A binder for the pentapeptide repeat-containing protein of Weissella minor faces a chemically mixed site. Acidic and basic side chains flank a small nonpolar patch on a row of strands, so covering the patch means accommodating both kinds of charge. Every structure and binding outcome described here came from a predictive model, not from experiment.

Target sequence: MKSIQPNDLIYGETYRDCLIADSFLPLHFDNLTFINCTFEQTDFSHSDLLDCHFTNCEFANCSFAESAIYRTQFKRCRLTGTDFSECTFKDSLIDACDARYATFSFSKTSHFTFENTNLSESLLQQMTHHKDLIFDTCDLEGADFTQTNLDGINLANSEFEQLLFSTELMRGCSINAGQAAIMLHLLGIQIQ

Starting binder, a 63-residue minibinder: MKPEERIYEVNGKKVTADIFKRENGYKVYISDEDGNSEIVDIPTDDEEELLEEVLKHAKELVK

Co-folded model of the target and the binder:
Amino acid sequence: MKSIQPNDLIYGETYRDCLIADSFLPLHFDNLTFINCTFEQTDFSHSDLLDCHFTNCEFANCSFAESAIYRTQFKRCRLTGTDFSECTFKDSLIDACDARYATFSFSKTSHFTFENTNLSESLLQQMTHHKDLIFDTCDLEGADFTQTNLDGINLANSEFEQLLFSTELMRGCSINAGQAAIMLHLLGIQIQ
Amino acid sequence: MKPEERIYEVNGKKVTADIFKRENGYKVYISDEDGNSEIVDIPTDDEEELLEEVLKHAKELVK
């Protein structure tokens, strides 16, 4: 595995099967593609990622807190326990990732999509979302949307039996018919 | 580091410019509410020139 210092990265390049050394600083990545890469750095807080692509990369228990993530994709990445709190996401995608226990709380989003992603036990609290925040074919078991406005959020293409949310913020949420019974149960309503 | 945000109204549409400082200038993410975006490099150390270029690109985005 080739070891590369962050300062030696060339914008517009694709790095495959590399070890990216710890910069000990916030990252400013522009137009970079990483495939099967490992990062020694675990604290990426206050970073900006513009037009970046991460495929099959390891970020478990890393922090991107307070980062700007614009036109950036994570595909088939391990995001278990990853901290994306207080991020701004624009025009970005998380696809086919393991994002169990990850947090996106307090993030601002516009045109942000999760697809084919395991978000079980994730924290999605107090997010400020703008058209659109999409969950397509996601595992949302035990996900926590407390204090997130669910207006415009469509859960119908995702799965859950347990979900945390603020009842006063449910107006405008979309579910499928099978989920209706689940939601009534979560609200404490008995169905006979 | 959080970018400096500038908001414009161009032909009745909201356009946002997120300005990131770089070593030799600025990188600017210009976006609207319809999913259109442009990333521009503006190699200047003059703030007045920076903002003139940002406004120009904001107008071009919604044109």

The starting design was the first lead. Every replacement was made in the binder, and a trial's replacements were carried forward only if they improved on the current lead.

## Trial 1: Positions 37 and 57

S37->T with H57->N was predicted to be neutral. On the binder's fourth strand, threonine kept serine's hydrogen bond to target R71 and added contact with target D91, while binder G35 lost its backbone hydrogen bond to target H111. Helix position 57 made no lasting target contact in either form.

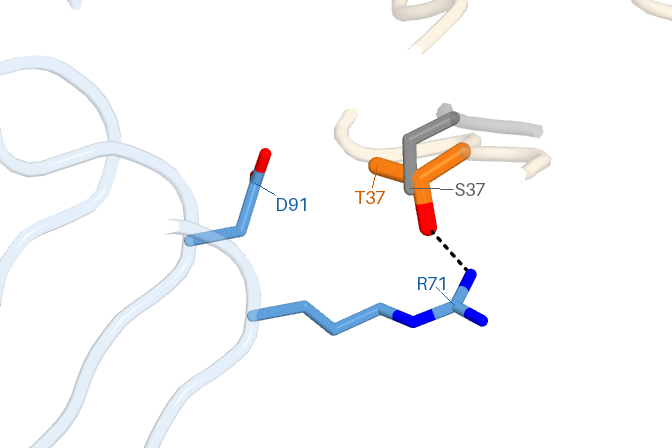
S37->T beside target R71 and D91, with the old side chain gray, the new one orange and target residues blue. Each close-up shows one of several predicted models, with close polar atoms joined by dashes; the description keeps to bonds found in a majority of the models.

## Trial 2: Positions 34 and 38

Introducing D34->Q and E38->I left predicted binding about the same. Loop position 34 still only grazed target H111, and strand position 38 target R71. These peripheral acids appeared dispensable.

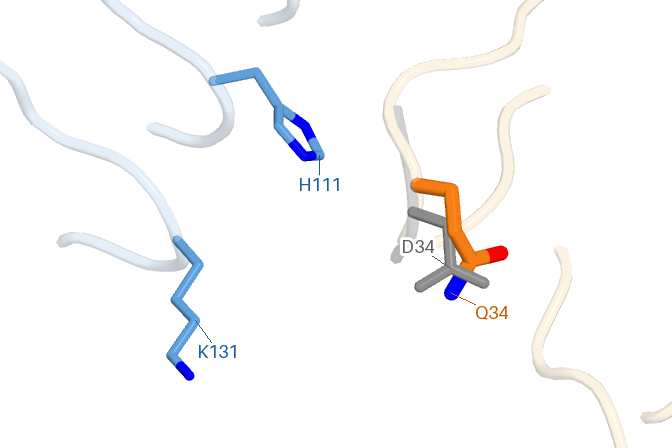
D34->Q with target H111 and K131.

## Trial 3: Positions 27, 34 and 39

K27->A, D34->E and I39->M together scored level with the current lead. Alanine gave up most of lysine's contact with target D30 and L50, and E34 had no persistent partner. Methionine stayed against target R71 but exchanged D51 for L50, possibly compensating for the shortened neighbor.

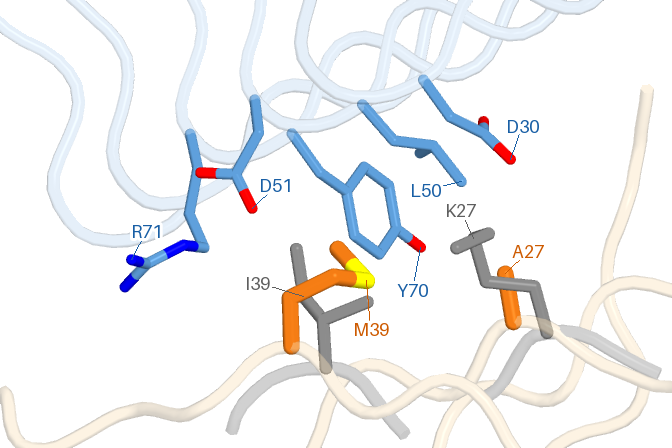
I39->M and K27->A with target D30, L50, D51, Y70 and R71.

## Trial 4: Positions 27, 29 and 33

K27->R, Y29->I and E33->A gave a far poorer predicted binder, which the model could not place reliably. Y29, on the binder's third strand, had rested against target Y70, R71 and K90 and hydrogen-bonded to D91. Isoleucine lacks both the ring and the hydroxyl, a plausible cause that could not be separated from the other replacements.

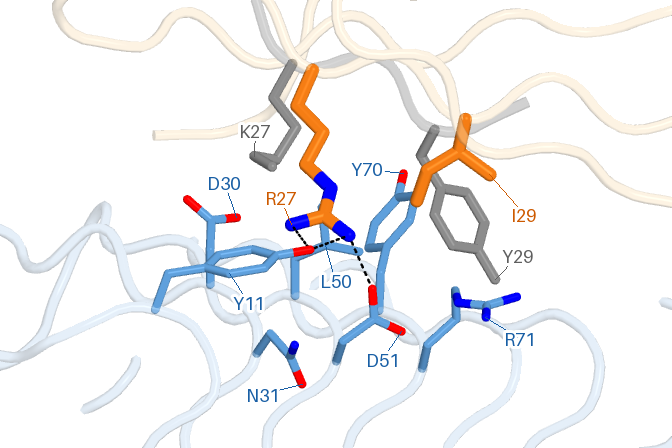
Y29->I and K27->R with target Y11, D30, N31, L50, D51, Y70 and R71.

## Trial 5: Positions 18, 38 and 39

With D18->E, E38->D and I39->A, the model found binding much less likely. E18 preserved the salt bridge to target K90, and position 38 stayed peripheral. Alanine, however, largely withdrew from target D51 and R71, and binder D41 came near the like-charged target D30. Lost packing and repulsion may both have contributed.

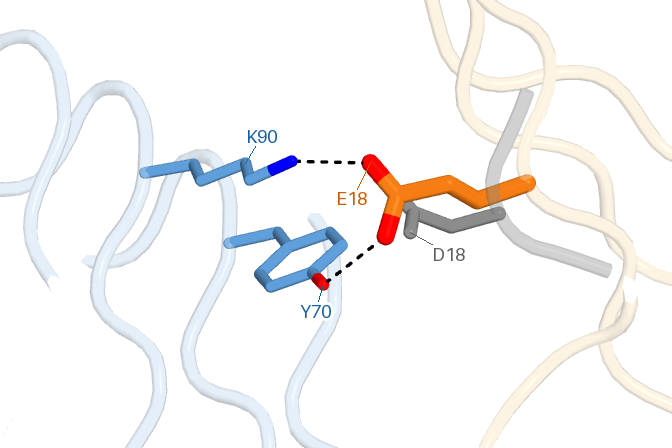
D18->E with target Y70 and K90.

## Trial 6: Positions 22, 29 and 33

R22->F, Y29->R and E33->Q were predicted to be strongly deleterious, leaving no dependable binding mode. Phenylalanine could not reproduce the salt bridges from binder loop residue R22 to target D30 and D48. Arginine at 29 would also have brought positive charge toward target R71 and K90.

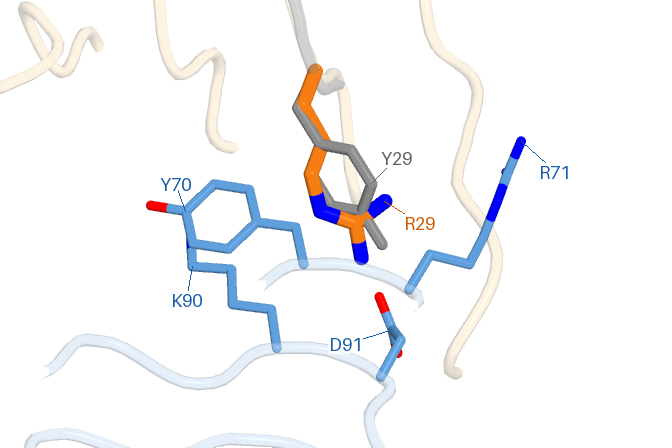
Y29->R, laid onto the earlier design's pose, with target Y70, R71, K90 and D91.

## Trial 7: Positions 20, 29 and 33

The combination of F20->Y, Y29->F and E33->K was far inferior by the score, and its placement was uncertain. It added a hydroxyl where the binder's second strand met target D48, L50, A68 and Y70, and removed the one that had bonded to target D91. Either could have been costly, as could the charge reversal at 33.

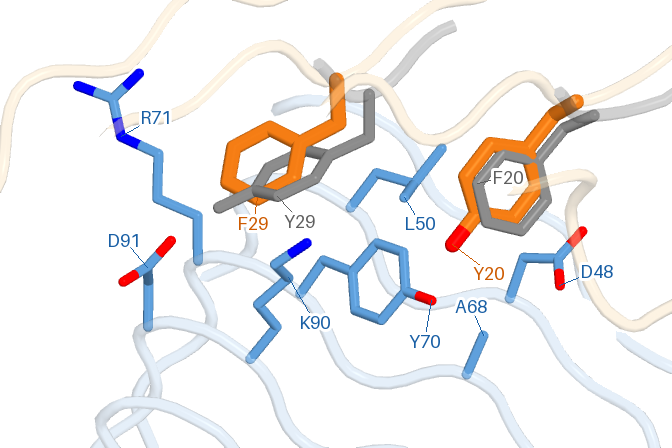
Y29->F and F20->Y with target D48, L50, A68, Y70, R71, K90 and D91.

## Trial 8: Positions 18 and 33

D18->Y and E33->L made a much poorer predicted binder. On the second strand, tyrosine touched target Y70 and hydrogen-bonded to K90, but the salt bridge was gone. L33 gained contact with target K131, while binder K27 left target L50. The new contacts apparently did not repay the losses.

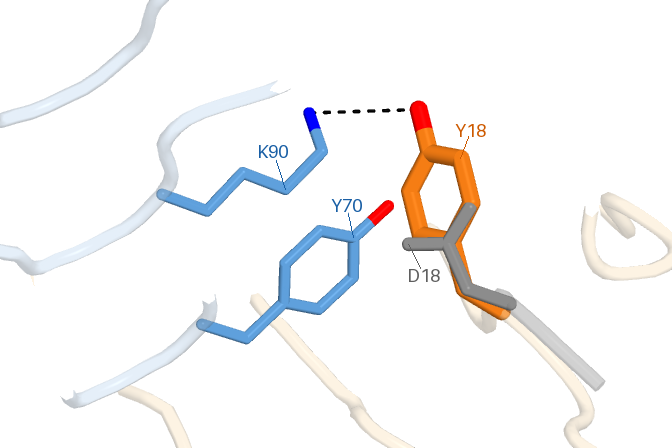
D18->Y with target Y70 and K90.

## Trial 9: Positions 1, 35 and 37

M1->G, G35->N and S37->N produced a better predicted binder, which became the current lead. The binder's amino terminus, previously held by target H46, now also made backbone hydrogen bonds to S47 and D48, perhaps aided by glycine's flexibility. On the fourth strand, N35 bonded to target D91 and H111, and N37 kept the bond to R71. An amide can both donate and accept hydrogen bonds, which suits such mixed surroundings, though no replacement could be credited alone.

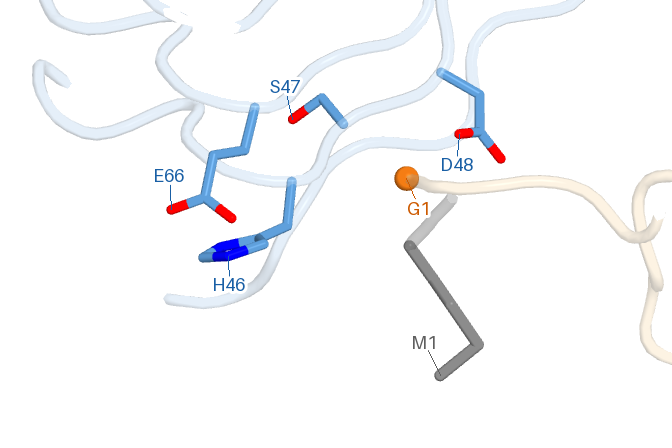
M1->G with target H46, S47, D48 and E66.

## Trial 10: Positions 13, 35 and 37

After K13->I, N35->G and N37->R, the design was less likely to bind, by the model. Position 13 lay outside the interface. R37 exchanged the bond to target R71 for a salt bridge with D91 and a hydrogen bond to H111, while G35 lost its hold on both. Arginine thus reached N35's former partners, seemingly without replacing the paired amides.

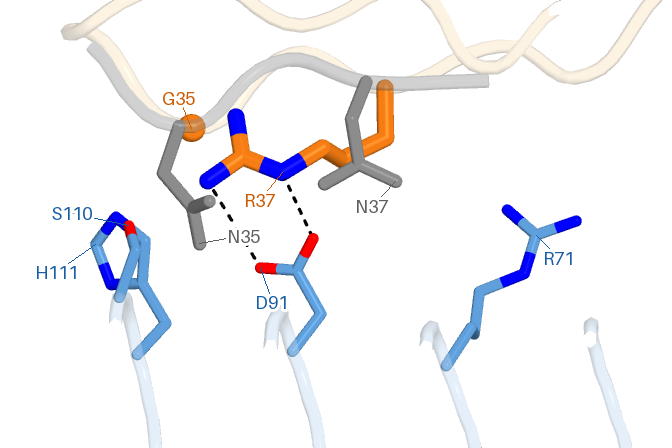
N37->R and N35->G with target R71, D91, S110 and H111.

## Trial 11: Positions 1, 18 and 20

The score fell steeply with G1->T, D18->A and F20->M. The terminal hydrogen bonds disappeared, A18 could not pair with target K90, and methionine reached target D48 and Y70 but not L50 or A68. Binder P3 moved against target A68 and Y70, apparently a poor substitute for the aromatic ring.

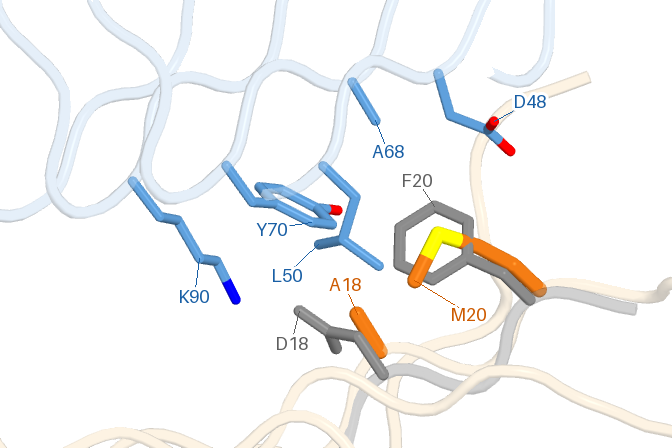
F20->M and D18->A with target D48, L50, A68, Y70 and K90.

## Trial 12: Positions 29 and 33

Pairing Y29->N with E33->F was predicted to be highly deleterious. Of tyrosine's target partners, the shorter asparagine retained only Y70, and binder N35 also lost target D91. F33 lay against target K131 instead of bonding to it through the backbone. Polarity without reach seemed insufficient at 29.

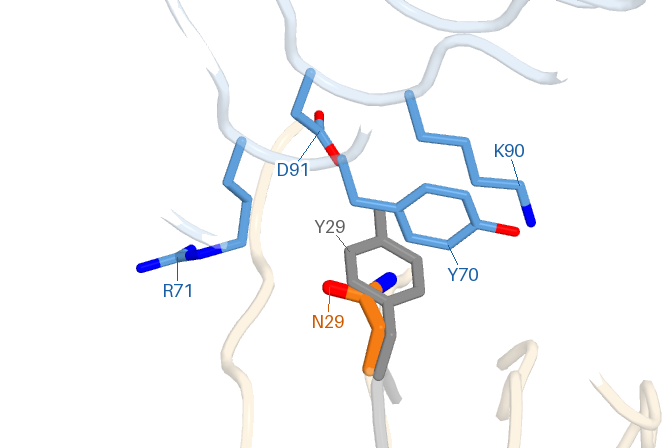
Y29->N with target Y70, R71, K90 and D91.

## Trial 13: Positions 22, 29 and 35

A design carrying R22->H, Y29->W and N35->T was much less likely to bind, by the model. Histidine offered a hydrogen bond to target D48 in place of arginine's salt bridges. Tryptophan covered target Y70, K90 and D91 without hydrogen-bonding to D91, and threonine merely brushed target H111. Polar pairing had thinned at both ends of the site.

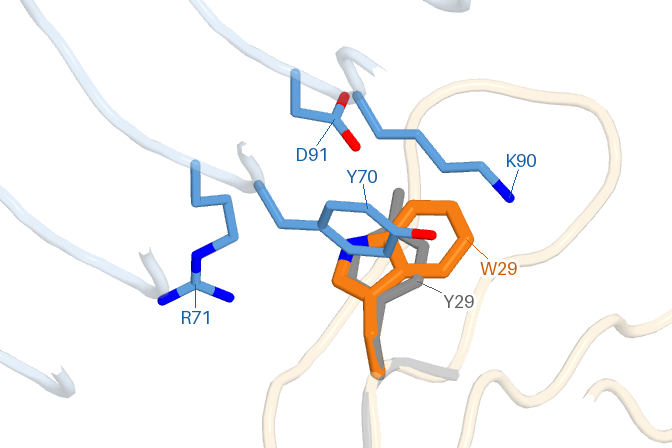
Y29->W with target Y70, R71, K90 and D91.

## Trial 14: Positions 27 and 41

K27->A with D41->S was superior by the score and became the current lead. The contacts did not explain this: alanine nearly vacated target D30 and L50, and position 41 had no lasting partner before or after. K27->A had been part of a neutral set in trial 3, so removing an acid that could approach target D30 may have helped.

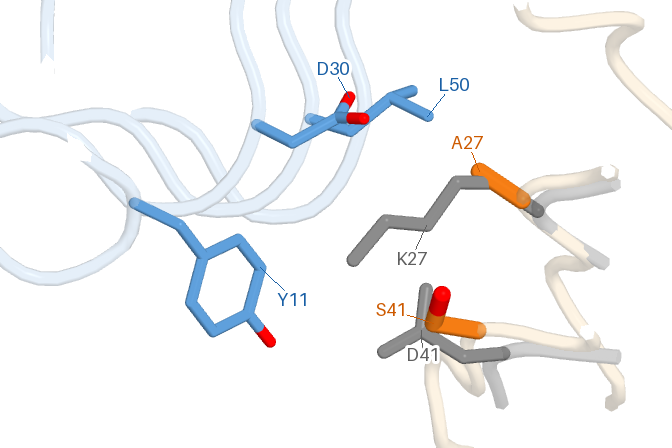
K27->A and D41->S with target Y11, D30 and L50.

## Trial 15: Positions 1 and 27

G1->E and A27->Y yielded a markedly poorer predicted binder. E1 kept the terminal backbone bonds and added one to target E66, but placed its carboxylate near target D48. Y27 settled against target Y11 and D30. Charge repulsion or unwelcome bulk may have outweighed the added contacts.

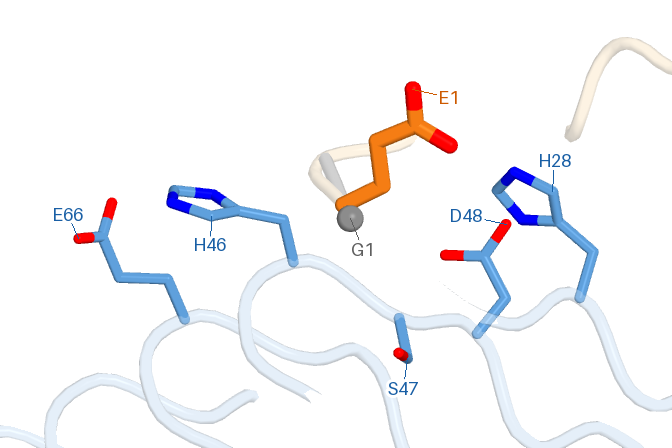
G1->E with target H28, H46, S47, D48 and E66.

## Trial 16: Positions 22, 29 and 38

Together, R22->F, Y29->W and E38->D proved inferior by the score. F22 spread across target H28, F29, D30, D48 and L50 but formed no salt bridges. W29 lacked the bond to target D91, binder N35 lost its bond to target H111, and D38 remained marginal. Broader packing seemed not to substitute for polar pairing.

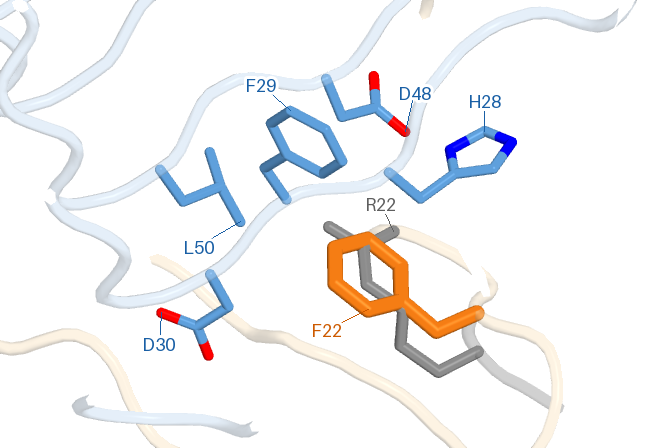
R22->F with target H28, F29, D30, D48 and L50.

## Trial 17: Positions 20 and 35

F20->D and N35->S were predicted to be severely deleterious, and no trustworthy complex emerged. Aspartate would have set a charge against target L50 and A68, beside the acidic D48. Serine was probably too short to span target D91 and H111.

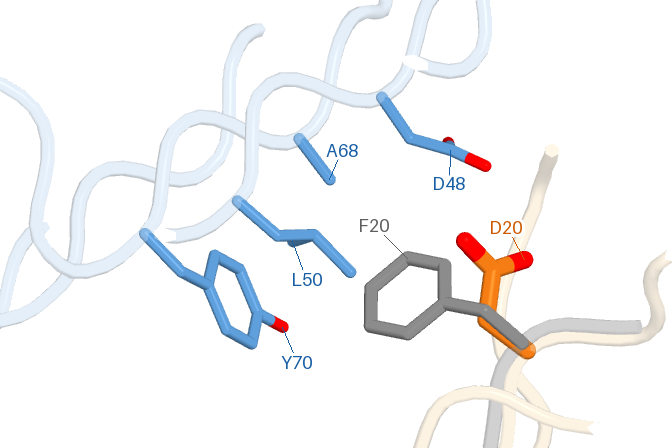
F20->D, laid onto the earlier design's pose, with target D48, L50, A68 and Y70.

## What the site asked of a binder

The best design came from trial 14 and carried M1->G, K27->A, G35->N, S37->N and D41->S. It was a far better predicted binder than the start, with a confidently modelled interface.

Final binder: GKPEERIYEVNGKKVTADIFKRENGYAVYISDEDNNNEIVSIPTDDEEELLEEVLKHAKELVK

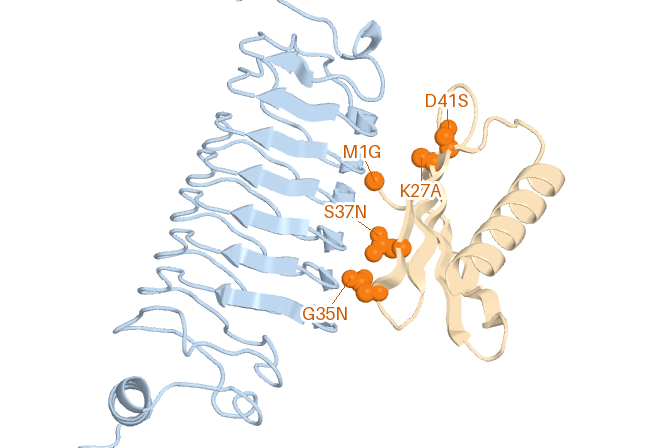
The final complex, target pale blue and binder pale orange, with side chains that differ from the start as orange spheres.

The predictions favored an aromatic center ringed by matched polar groups, although no replacement was tested alone. Binder F20 covered the patch formed by target L50, A68 and Y70, and binder Y29 combined ring contact with a hydroxyl for target D91. On either side, the model preferred an arginine at 22 for target D30 and D48 and an aspartate at 18 for target K90. It also favored asparagines at 35 and 37 for target D91, H111 and R71, a sizable nonpolar side chain at 39 for target L50 and R71, glycine at the terminus, and small neutral residues at 27 and 41.

The predictions argued against acids near target D30 and D48, trading salt bridges for bulk, and altering either central aromatic residue. Every design that replaced binder E33 also scored poorly, but each changed a key contact residue too, leaving its role unresolved.